Substitutions in an antibody Fv designed against L-rhamnose 1-epimerase

The binder covers a mostly helical surface of L-rhamnose 1-epimerase, bordered by loops, where alanine, proline and tryptophan residues lie among charged side chains. All structures and effects on binding described here are computed, and should be read as plausible estimates rather than measurements.

Target sequence: MRRVAQVIGLRPGKAAEYRELHRAVPGPVLDRLRRSHIANYSIHLLGDRLFSYFEYHGEDLAADLALMADDPATQEWWRLTAPCQRPVDEAGPGAWWASGEQVFLME

Starting design: VH: QVQLVQSGAEVKKPGASVKVSCKASGYTFTMNFDHWVRQAPGQGLEWMGRIFTPMGFIKYAPRLQDRVTMTRDTSTSTVYMELSSLRSEDTAVYYCARSEFILGLEYWGQGTTVTVSS VL: DVVMTQSPLSLPVTLGQPASISCKSSQSLLDSNGNNNLHWFQQRPGQSPRRLIYKASNRASGVPDRFSGSGSGTDFTLKISRVEAEDVGVYYCMQQITGLSTFGQGTRLEIK

Predicted structure:
Amino acid sequence: MRRVAQVIGLRPGKAAEYRELHRAVPGPVLDRLRRSHIANYSIHLLGDRLFSYFEYHGEDLAADLALMADDPATQEWWRLTAPCQRPVDEAGPGAWWASGEQVFLME
Amino acid sequence: QVQLVQSGAEVKKPGASVKVSCKASGYTFTMNFDHWVRQAPGQGLEWMGRIFTPMGFIKYAPRLQDRVTMTRDTSTSTVYMELSSLRSEDTAVYYCARSEFILGLEYWGQGTTVTVSS
Amino acid sequence: DVVMTQSPLSLPVTLGQPASISCKSSQSLLDSNGNNNLHWFQQRPGQSPRRLIYKASNRASGVPDRFSGSGSGTDFTLKISRVEAEDVGVYYCMQQITGLSTFGQGTRLEIK
Repeated sequence: MRRVAQVIGLRPGKAAEYRELHRAVPGPVLDRLRRSHIANYSIHLLGDRLFSYFEYHGEDLAADLALMADDPATQEWWRLTAPCQRPVDEAGPGAWWASGEQVFLME
Repeated sequence: QVQLVQSGAEVKKPGASVKVSCKASGYTFTMNFDHWVRQAPGQGLEWMGRIFTPMGFIKYAPRLQDRVTMTRDTSTSTVYMELSSLRSEDTAVYYCARSEFILGLEYWGQGTTVTVSS
Repeated sequence: DVVMTQSPLSLPVTLGQPASISCKSSQSLLDSNGNNNLHWFQQRPGQSPRRLIYKASNRASGVPDRFSGSGSGTDFTLKISRVEAEDVGVYYCMQQITGLSTFGQGTRLEIK
């Protein structure tokens, strides 16, 4: 099992829209996440940033994330959420969410 | 208006590599697939592969997967296609194209002529 | 691999008359959302291709309404209700399912 923590920025004026979108995430999107072995997925909004956390129980995270990018329901969902988001500088070239290094764990 | 501008024409010898660039203007880095499509003289369109630019997930046409490499630089809104071990049959116009997910190839670059000759 | 087969490959048409192009896929292009992931492109002489129709039947922005697309599953058709001189070129269908795309062979439309 892997613990994944990530951050992305919110574009100015998009926080309310982002909250509203997440009041009822479509069932097929949640199903794709489960099929990609993602559990305990949460997103926390603070200021102009979003912090996500999930636990990955599969064997190949890159392959499971690639299946999400090819999923029609997830594509339609990202079409709504991505305009609200803005990568942070820490993400580096070619990344949307910036990944954090785990520096502490208490089980 | 979204514009895709490609690097200039290239002349290469067999066995060399070529790297073609495609720079997007008129918008910033977004949730897109960027594709490469080539057309040999007098022939039809051949899909080479695509990259999901925000996350870097790549799929290549099986026939080309051993010789093609696609990369991106989100800081410059540029995608690249590199084809190695060039042969004369790789002589073609190479297009970049962009789709918003699976809505077809909405935007096309002007094309880059690559000529492979000895 | 999904094979896309167009017919006819050459289509001479009299100005003002209708034209019809068939595209058949080796497997269904209908996705889990009920969309047919089949697109049509036009390539005029000396130009880059442009999108005409997406998801089988939706006209792209700026495309004249004399162009229409229909079909589902494996069988698709592009129609031009009245051919104009500017319609000369090659027409391609393309599938975009499971992240691997393929084009049909192309149909060359000419004015006779």

Binder residues carry the label VH or VL, and unlabelled residues belong to the target. Numbering runs sequentially along each chain and follows no antibody scheme. Each step modifies the parent, meaning the best design so far, and is compared with it.

Step 1. The substitutions are VH F29->L + VL N37->Y. VH F29, in CDR-H1, rests on W96, while VL N37, in CDR-L1, has no stable target contact. Predicted binding improves greatly, and the variant becomes the parent. VH L29 gives up W96, whereas VL Y37 lies against P72 and hydrogen-bonds to E76. Elsewhere, VH F33 gains Q75 and VH E100 loses its salt bridge to R79. Tyrosine plausibly spans a gap that asparagine cannot, although this step does not separate the two substitutions.

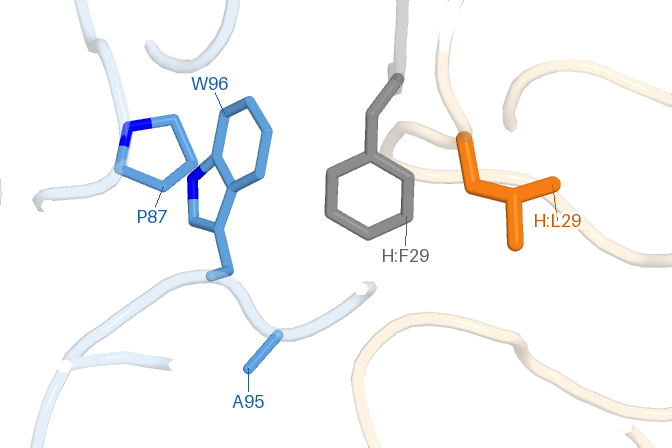
VH F29->L near P87, A95 and W96, with the old side chain gray, the new one orange and target residues blue. Here and below, any dashes link polar atoms that lie close in one sampled model; the text counts only contacts that most of the models share.

Step 2. The binder is changed by VL G99->H, at a CDR-L3 glycine that only grazes D70. What follows is a predicted impairment of binding, so the parent stays. The histidine packs against D70, and may crowd an aspartate that already pairs with VH R50 and VH K59.

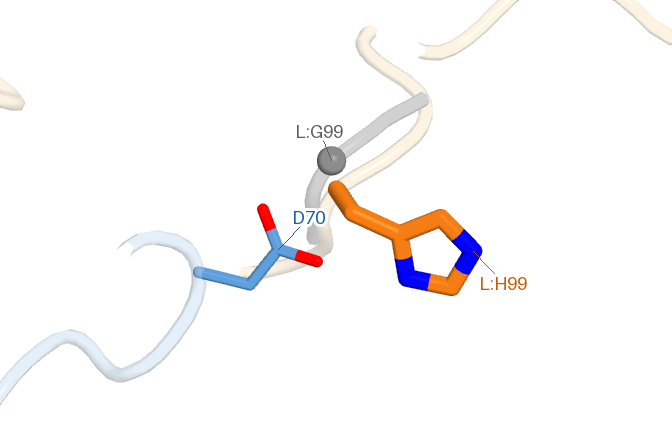
VL G99->H beside target residue D70.

Step 3. VH M31->F replaces a CDR-H1 methionine lying against W78 and W96. The variant is expected to bind about as well as the parent and is not kept. Phenylalanine retains both tryptophans and adds A82, while VH T74 loses P93. This hydrophobic patch seems to accept a flexible chain or a ring equally well.

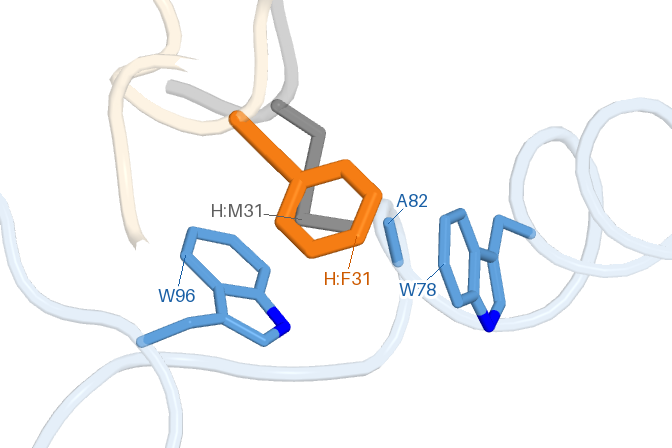
VH M31->F with target residues W78, A82 and W96.

Step 4. VH F101->P + VH I102->P alters CDR-H3, where the phenylalanine covers W78, R79 and A82 and the isoleucine meets P72 and Q75. Computed binding is essentially unaltered, and the parent is retained. Both prolines touch Q75, VH P102 also reaches E76, and VH E100 regains its salt bridge to R79. These gains may offset the lost hydrophobic packing.

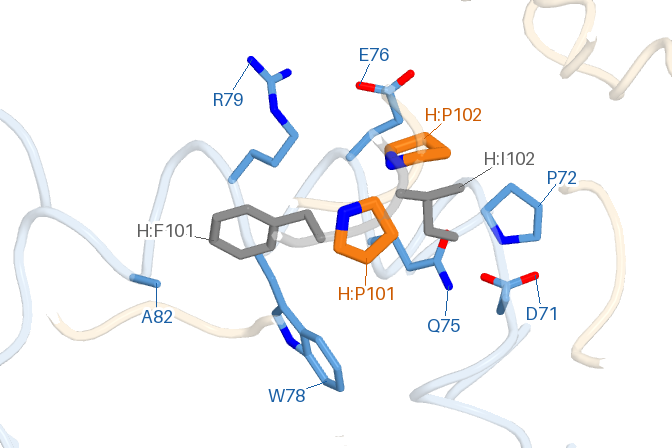
VH F101->P + VH I102->P among target residues including P72, Q75, E76, W78 and R79.

Step 5. VL K55->Y replaces a CDR-L2 lysine that forms a salt bridge with E76 but also sits near the like charge of R79. The predicted effect is strongly unfavorable, and the lysine stays. The variant cannot be placed reliably on the target. Pairing with E76 is probably worth more than relief from the repulsion, though the bulk of the ring could also interfere.

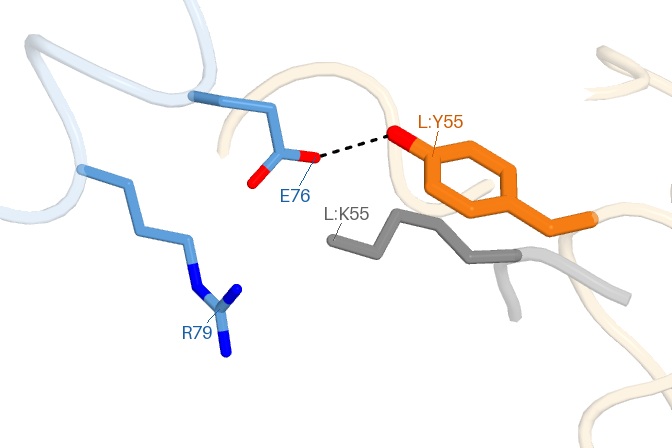
VL K55->Y with target residues E76 and R79.

Step 6. VL D31->G removes a CDR-L1 side chain that leans on P72. Predicted binding holds, and the parent is unchanged. Glycine makes no lasting contact, but nearby VL N35 gains a hydrogen bond to E76. Either the aspartate contributes little against the nonpolar proline ring, or the new bond compensates.

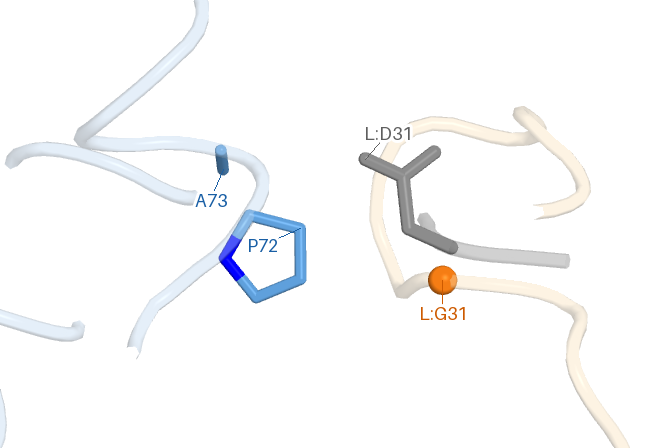
VL D31->G near target residues P72 and A73.

Step 7. The binder is changed by VL Y37->S, at the tyrosine that contacts P72 and hydrogen-bonds to E76. Modelled binding is impaired, so tyrosine is retained. Serine reaches neither residue. CDR-H3 also loosens, with VH I102 losing P72 and Q75 and VH L103 losing R79. The ring thus appears both to deliver a hydroxyl to E76 and to support the neighboring loop.

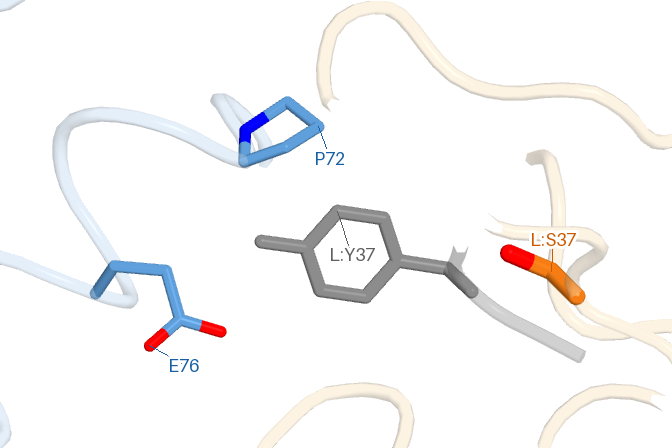
VL Y37->S with target residues P72 and E76.

Step 8. VH F101->W enlarges the CDR-H3 ring that lies on W78, R79 and A82. The variant is predicted to bind far less avidly than the parent and is set aside. No dependable bound arrangement emerges, so its contacts are unknown. The indole may be too large for the space against this helix.

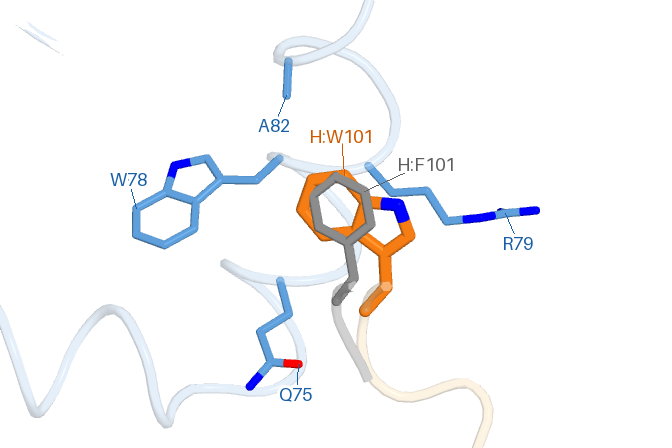
VH F101->W with target residues Q75, W78, R79 and A82.

Step 9. VH F101->L exchanges the same ring, on W78, R79 and A82, for a branched aliphatic side chain. Computed binding is tighter, and this variant becomes the parent. Leucine fits against Q75, W78 and R79, while VH M31 picks up A82. Together with the tryptophan and double-proline variants, this suggests a site with limited room that suits a nonpolar residue and does not require an aromatic one.

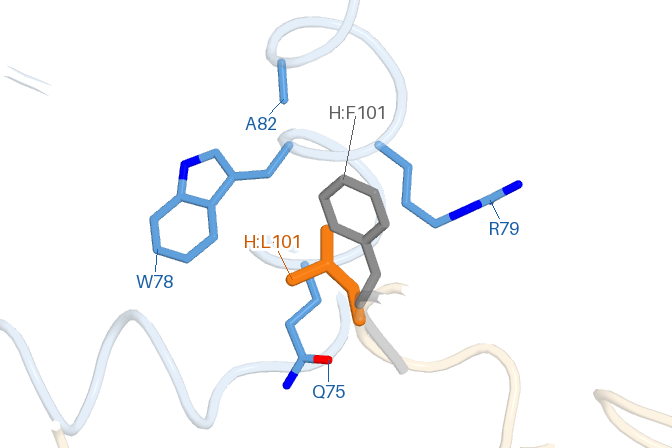
VH F101->L with target residues Q75, W78, R79 and A82.

Step 10. VH K59->N replaces a CDR-H2 lysine that is salt-bridged to D70. The modelled effect is highly unfavorable, and the parent stands. The position of the Fv on the target becomes uncertain. Asparagine is shorter and neutral, so loss of the charge pair is the likely cause, even with VH R50 still present.

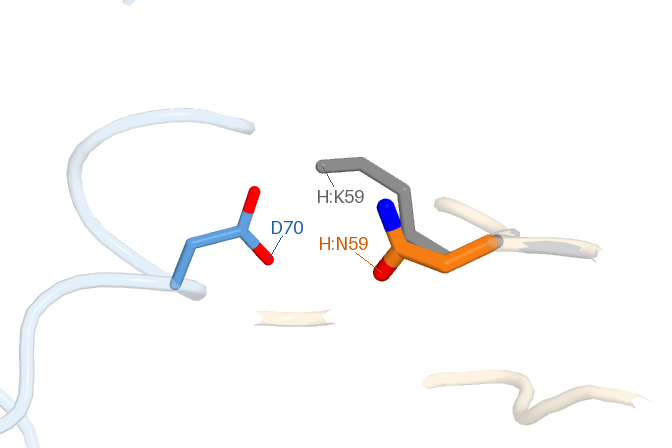
VH K59->N near target residue D70, with the variant laid onto the parent's pose.

Step 11. VL N35->Y changes a CDR-L1 asparagine that hydrogen-bonds to E76 in the current parent. Predicted binding stays about level, and the substitution is not carried forward. Tyrosine packs against E76 without the hydrogen bond, apparently an even trade.

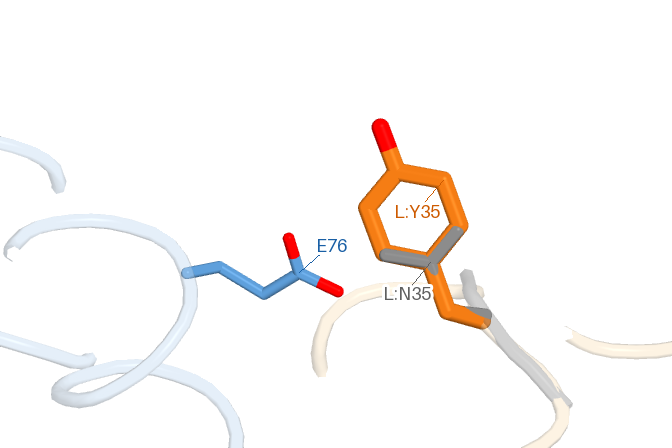
VL N35->Y beside target residue E76.

Step 12. The binder is changed by VH F33->W + VL Y37->K. The CDR-H1 phenylalanine touches Q75, and the tyrosine lies on P72 and E76, hydrogen-bonding to the latter. A severe impairment of binding is predicted, and neither substitution is kept. The complex is too uncertain for contacts to be assigned. Tryptophan may crowd Q75, and lysine, although complementary in charge to E76, lacks the ring's packing surface; either or both could be responsible.

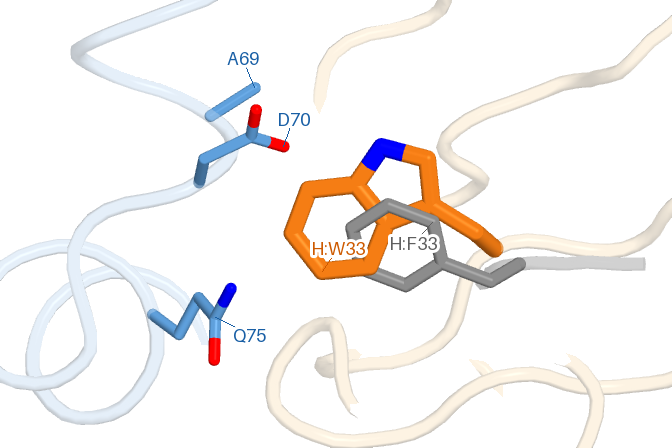
VH F33->W with target residues A69, D70 and Q75.

Step 13. VH F57->L replaces a CDR-H2 ring that spreads over A62, L65 and A66. The variant is expected to bind much less avidly than the parent, which is retained. Leucine keeps only A66. Alanines give a helix a shallow nonpolar face, which a broad ring probably covers better than a shorter, branched side chain.

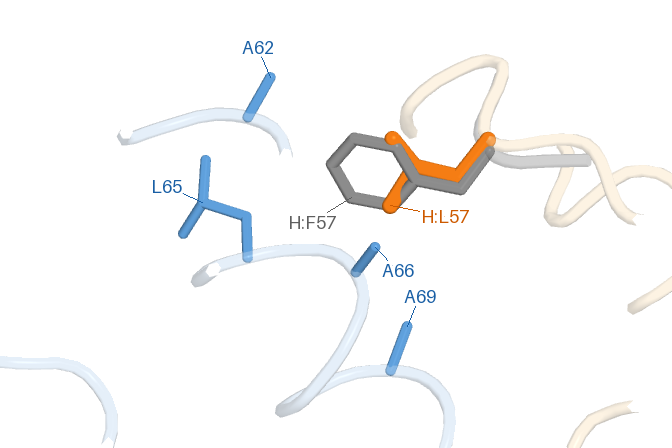
VH F57->L with target residues A62, L65, A66 and A69.

Step 14. VH L103->V shortens a CDR-H3 side chain that rests against R79. Tighter binding is computed, and the variant becomes the parent. Valine still touches R79, and VH E100 gains a backbone hydrogen bond with that arginine. VL K55 now packs against E76 and is no longer close to the positive charge of R79. The smaller residue may let the arginine settle more comfortably among its neighbors.

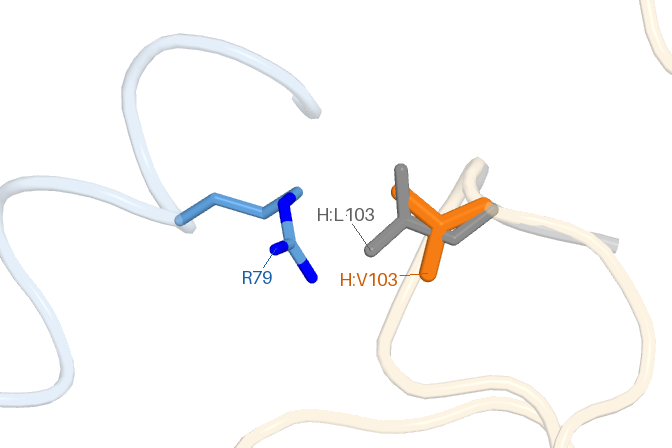
VH L103->V beside target residue R79.

Step 15. VH E100->W replaces the CDR-H3 glutamate that makes this backbone hydrogen bond with R79. The predicted effect is markedly unfavorable, so glutamate stays. Tryptophan lies on R79 and P83, but the hydrogen bond disappears, as do those from VH L29 to R11 and from VL N35 to E76. VL K55 is again near R79. The added bulk seems to disturb polar contacts across the interface, and losing a negative charge near the arginine may also matter.

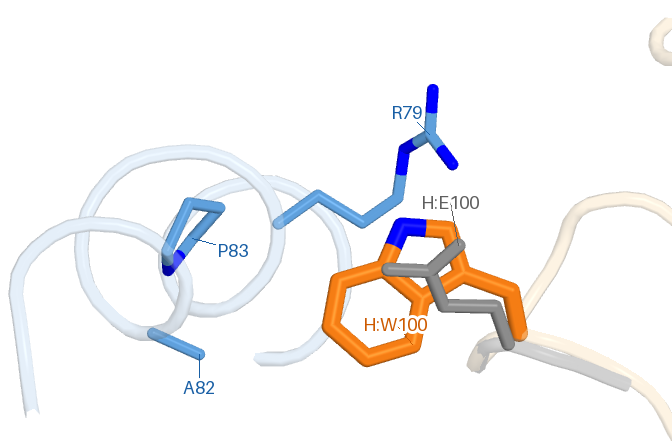
VH E100->W with target residues R79, A82 and P83.

Step 16. VH F57->K + VH E100->Q alters both the ring on A62, L65 and A66 and the glutamate bonded to R79. Predicted binding worsens sharply, and the parent is kept. No trustworthy placement of the Fv is obtained. Lysine is presumably a poor match for the nonpolar patch, in line with step 13, but its effect cannot be separated from that of neutralizing the glutamate.

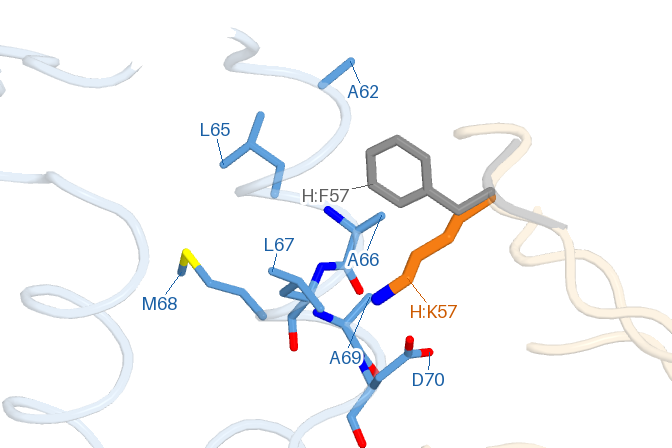
VH F57->K near target residues including A62, L65, A66 and A69, with the variant laid onto the parent's pose.

Step 17. The binder is changed by VH F52->L + VL G99->D. The CDR-H2 phenylalanine contacts A69 and W78, while the glycine just brushes D70. What follows is a large computed loss of binding, and the pair is dropped. The binding geometry is unresolved. Leucine may fail to bridge A69 and W78, and the new aspartate may repel D70, but the share of each is unknown.

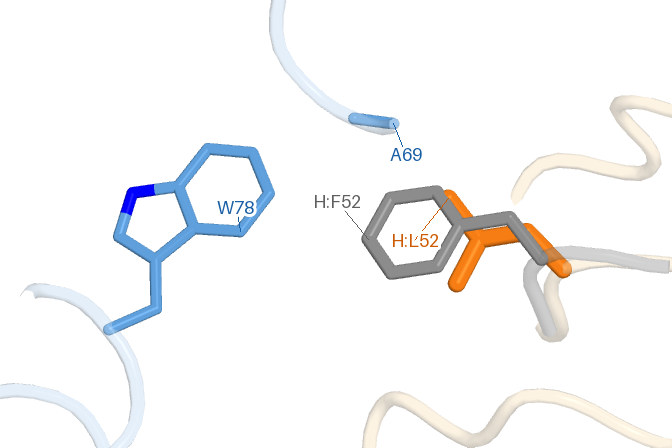
VH F52->L near target residues A69 and W78, with the variant laid onto the parent's pose.

Step 18. VH F52->N + VH F57->P replaces both CDR-H2 rings, the first on A69 and W78 and the second on A62, L65 and A66. The variant is predicted to bind far more weakly than the parent and is not adopted. It takes up no well-defined position on the target. Much of the loop's hydrophobic contact is probably lost, and proline may also distort its backbone.

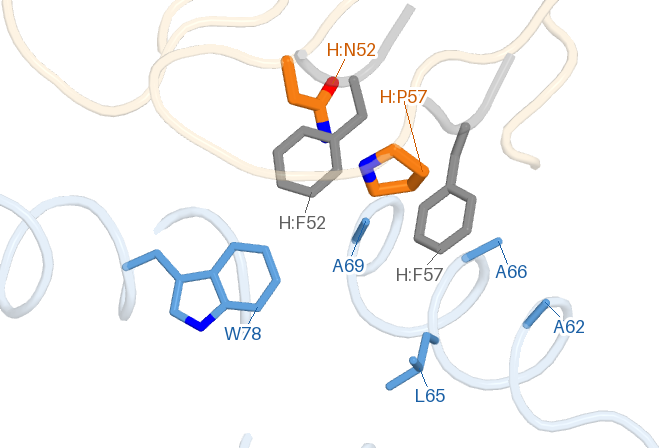
VH F52->N + VH F57->P with target residues A62, L65, A66, A69 and W78.

The best design in the series is the variant from step 14, which carries VH F29->L + VH F101->L + VH L103->V + VL N37->Y. It is predicted to bind far better than the starting design, and its interface is modelled with confidence.

Final design: VH: QVQLVQSGAEVKKPGASVKVSCKASGYTLTMNFDHWVRQAPGQGLEWMGRIFTPMGFIKYAPRLQDRVTMTRDTSTSTVYMELSSLRSEDTAVYYCARSELIVGLEYWGQGTTVTVSS VL: DVVMTQSPLSLPVTLGQPASISCKSSQSLLDSNGNNYLHWFQQRPGQSPRRLIYKASNRASGVPDRFSGSGSGTDFTLKISRVEAEDVGVYYCMQQITGLSTFGQGTRLEIK

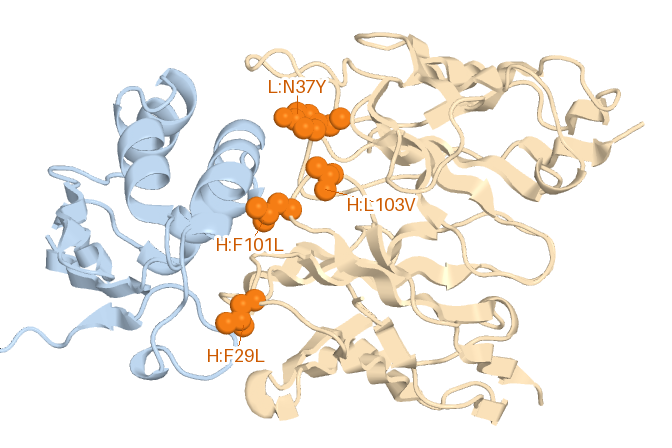
The final complex, with the target pale blue, the binder pale orange and side chains that differ from the start shown as orange spheres.

Against this target, the predictions favor a binder that covers the nonpolar helical faces and gives the acidic residues partners. Phenylalanine suits VH 57, over A62, L65 and A66, and probably VH 52, over A69 and W78, although that position is varied only in combination. Methionine or phenylalanine serves at VH 31, against W78 and W96. D70 calls for positive charge, supplied by VH K59 alongside VH R50. E76 is best met by VL K55 and by VL Y37, whose ring also covers P72. VL 31 and VL 35 appear more tolerant.

Where CDR-H3 meets Q75, W78 and R79, the predictions favor modest nonpolar side chains, leucine at VH 101 and valine at VH 103, with glutamate retained at VH 100. They argue against tryptophan at VH 100 or VH 101, a bulky replacement for VL G99, removal of the rings at VH 57 or VL 37, and loss of either salt-bridging lysine.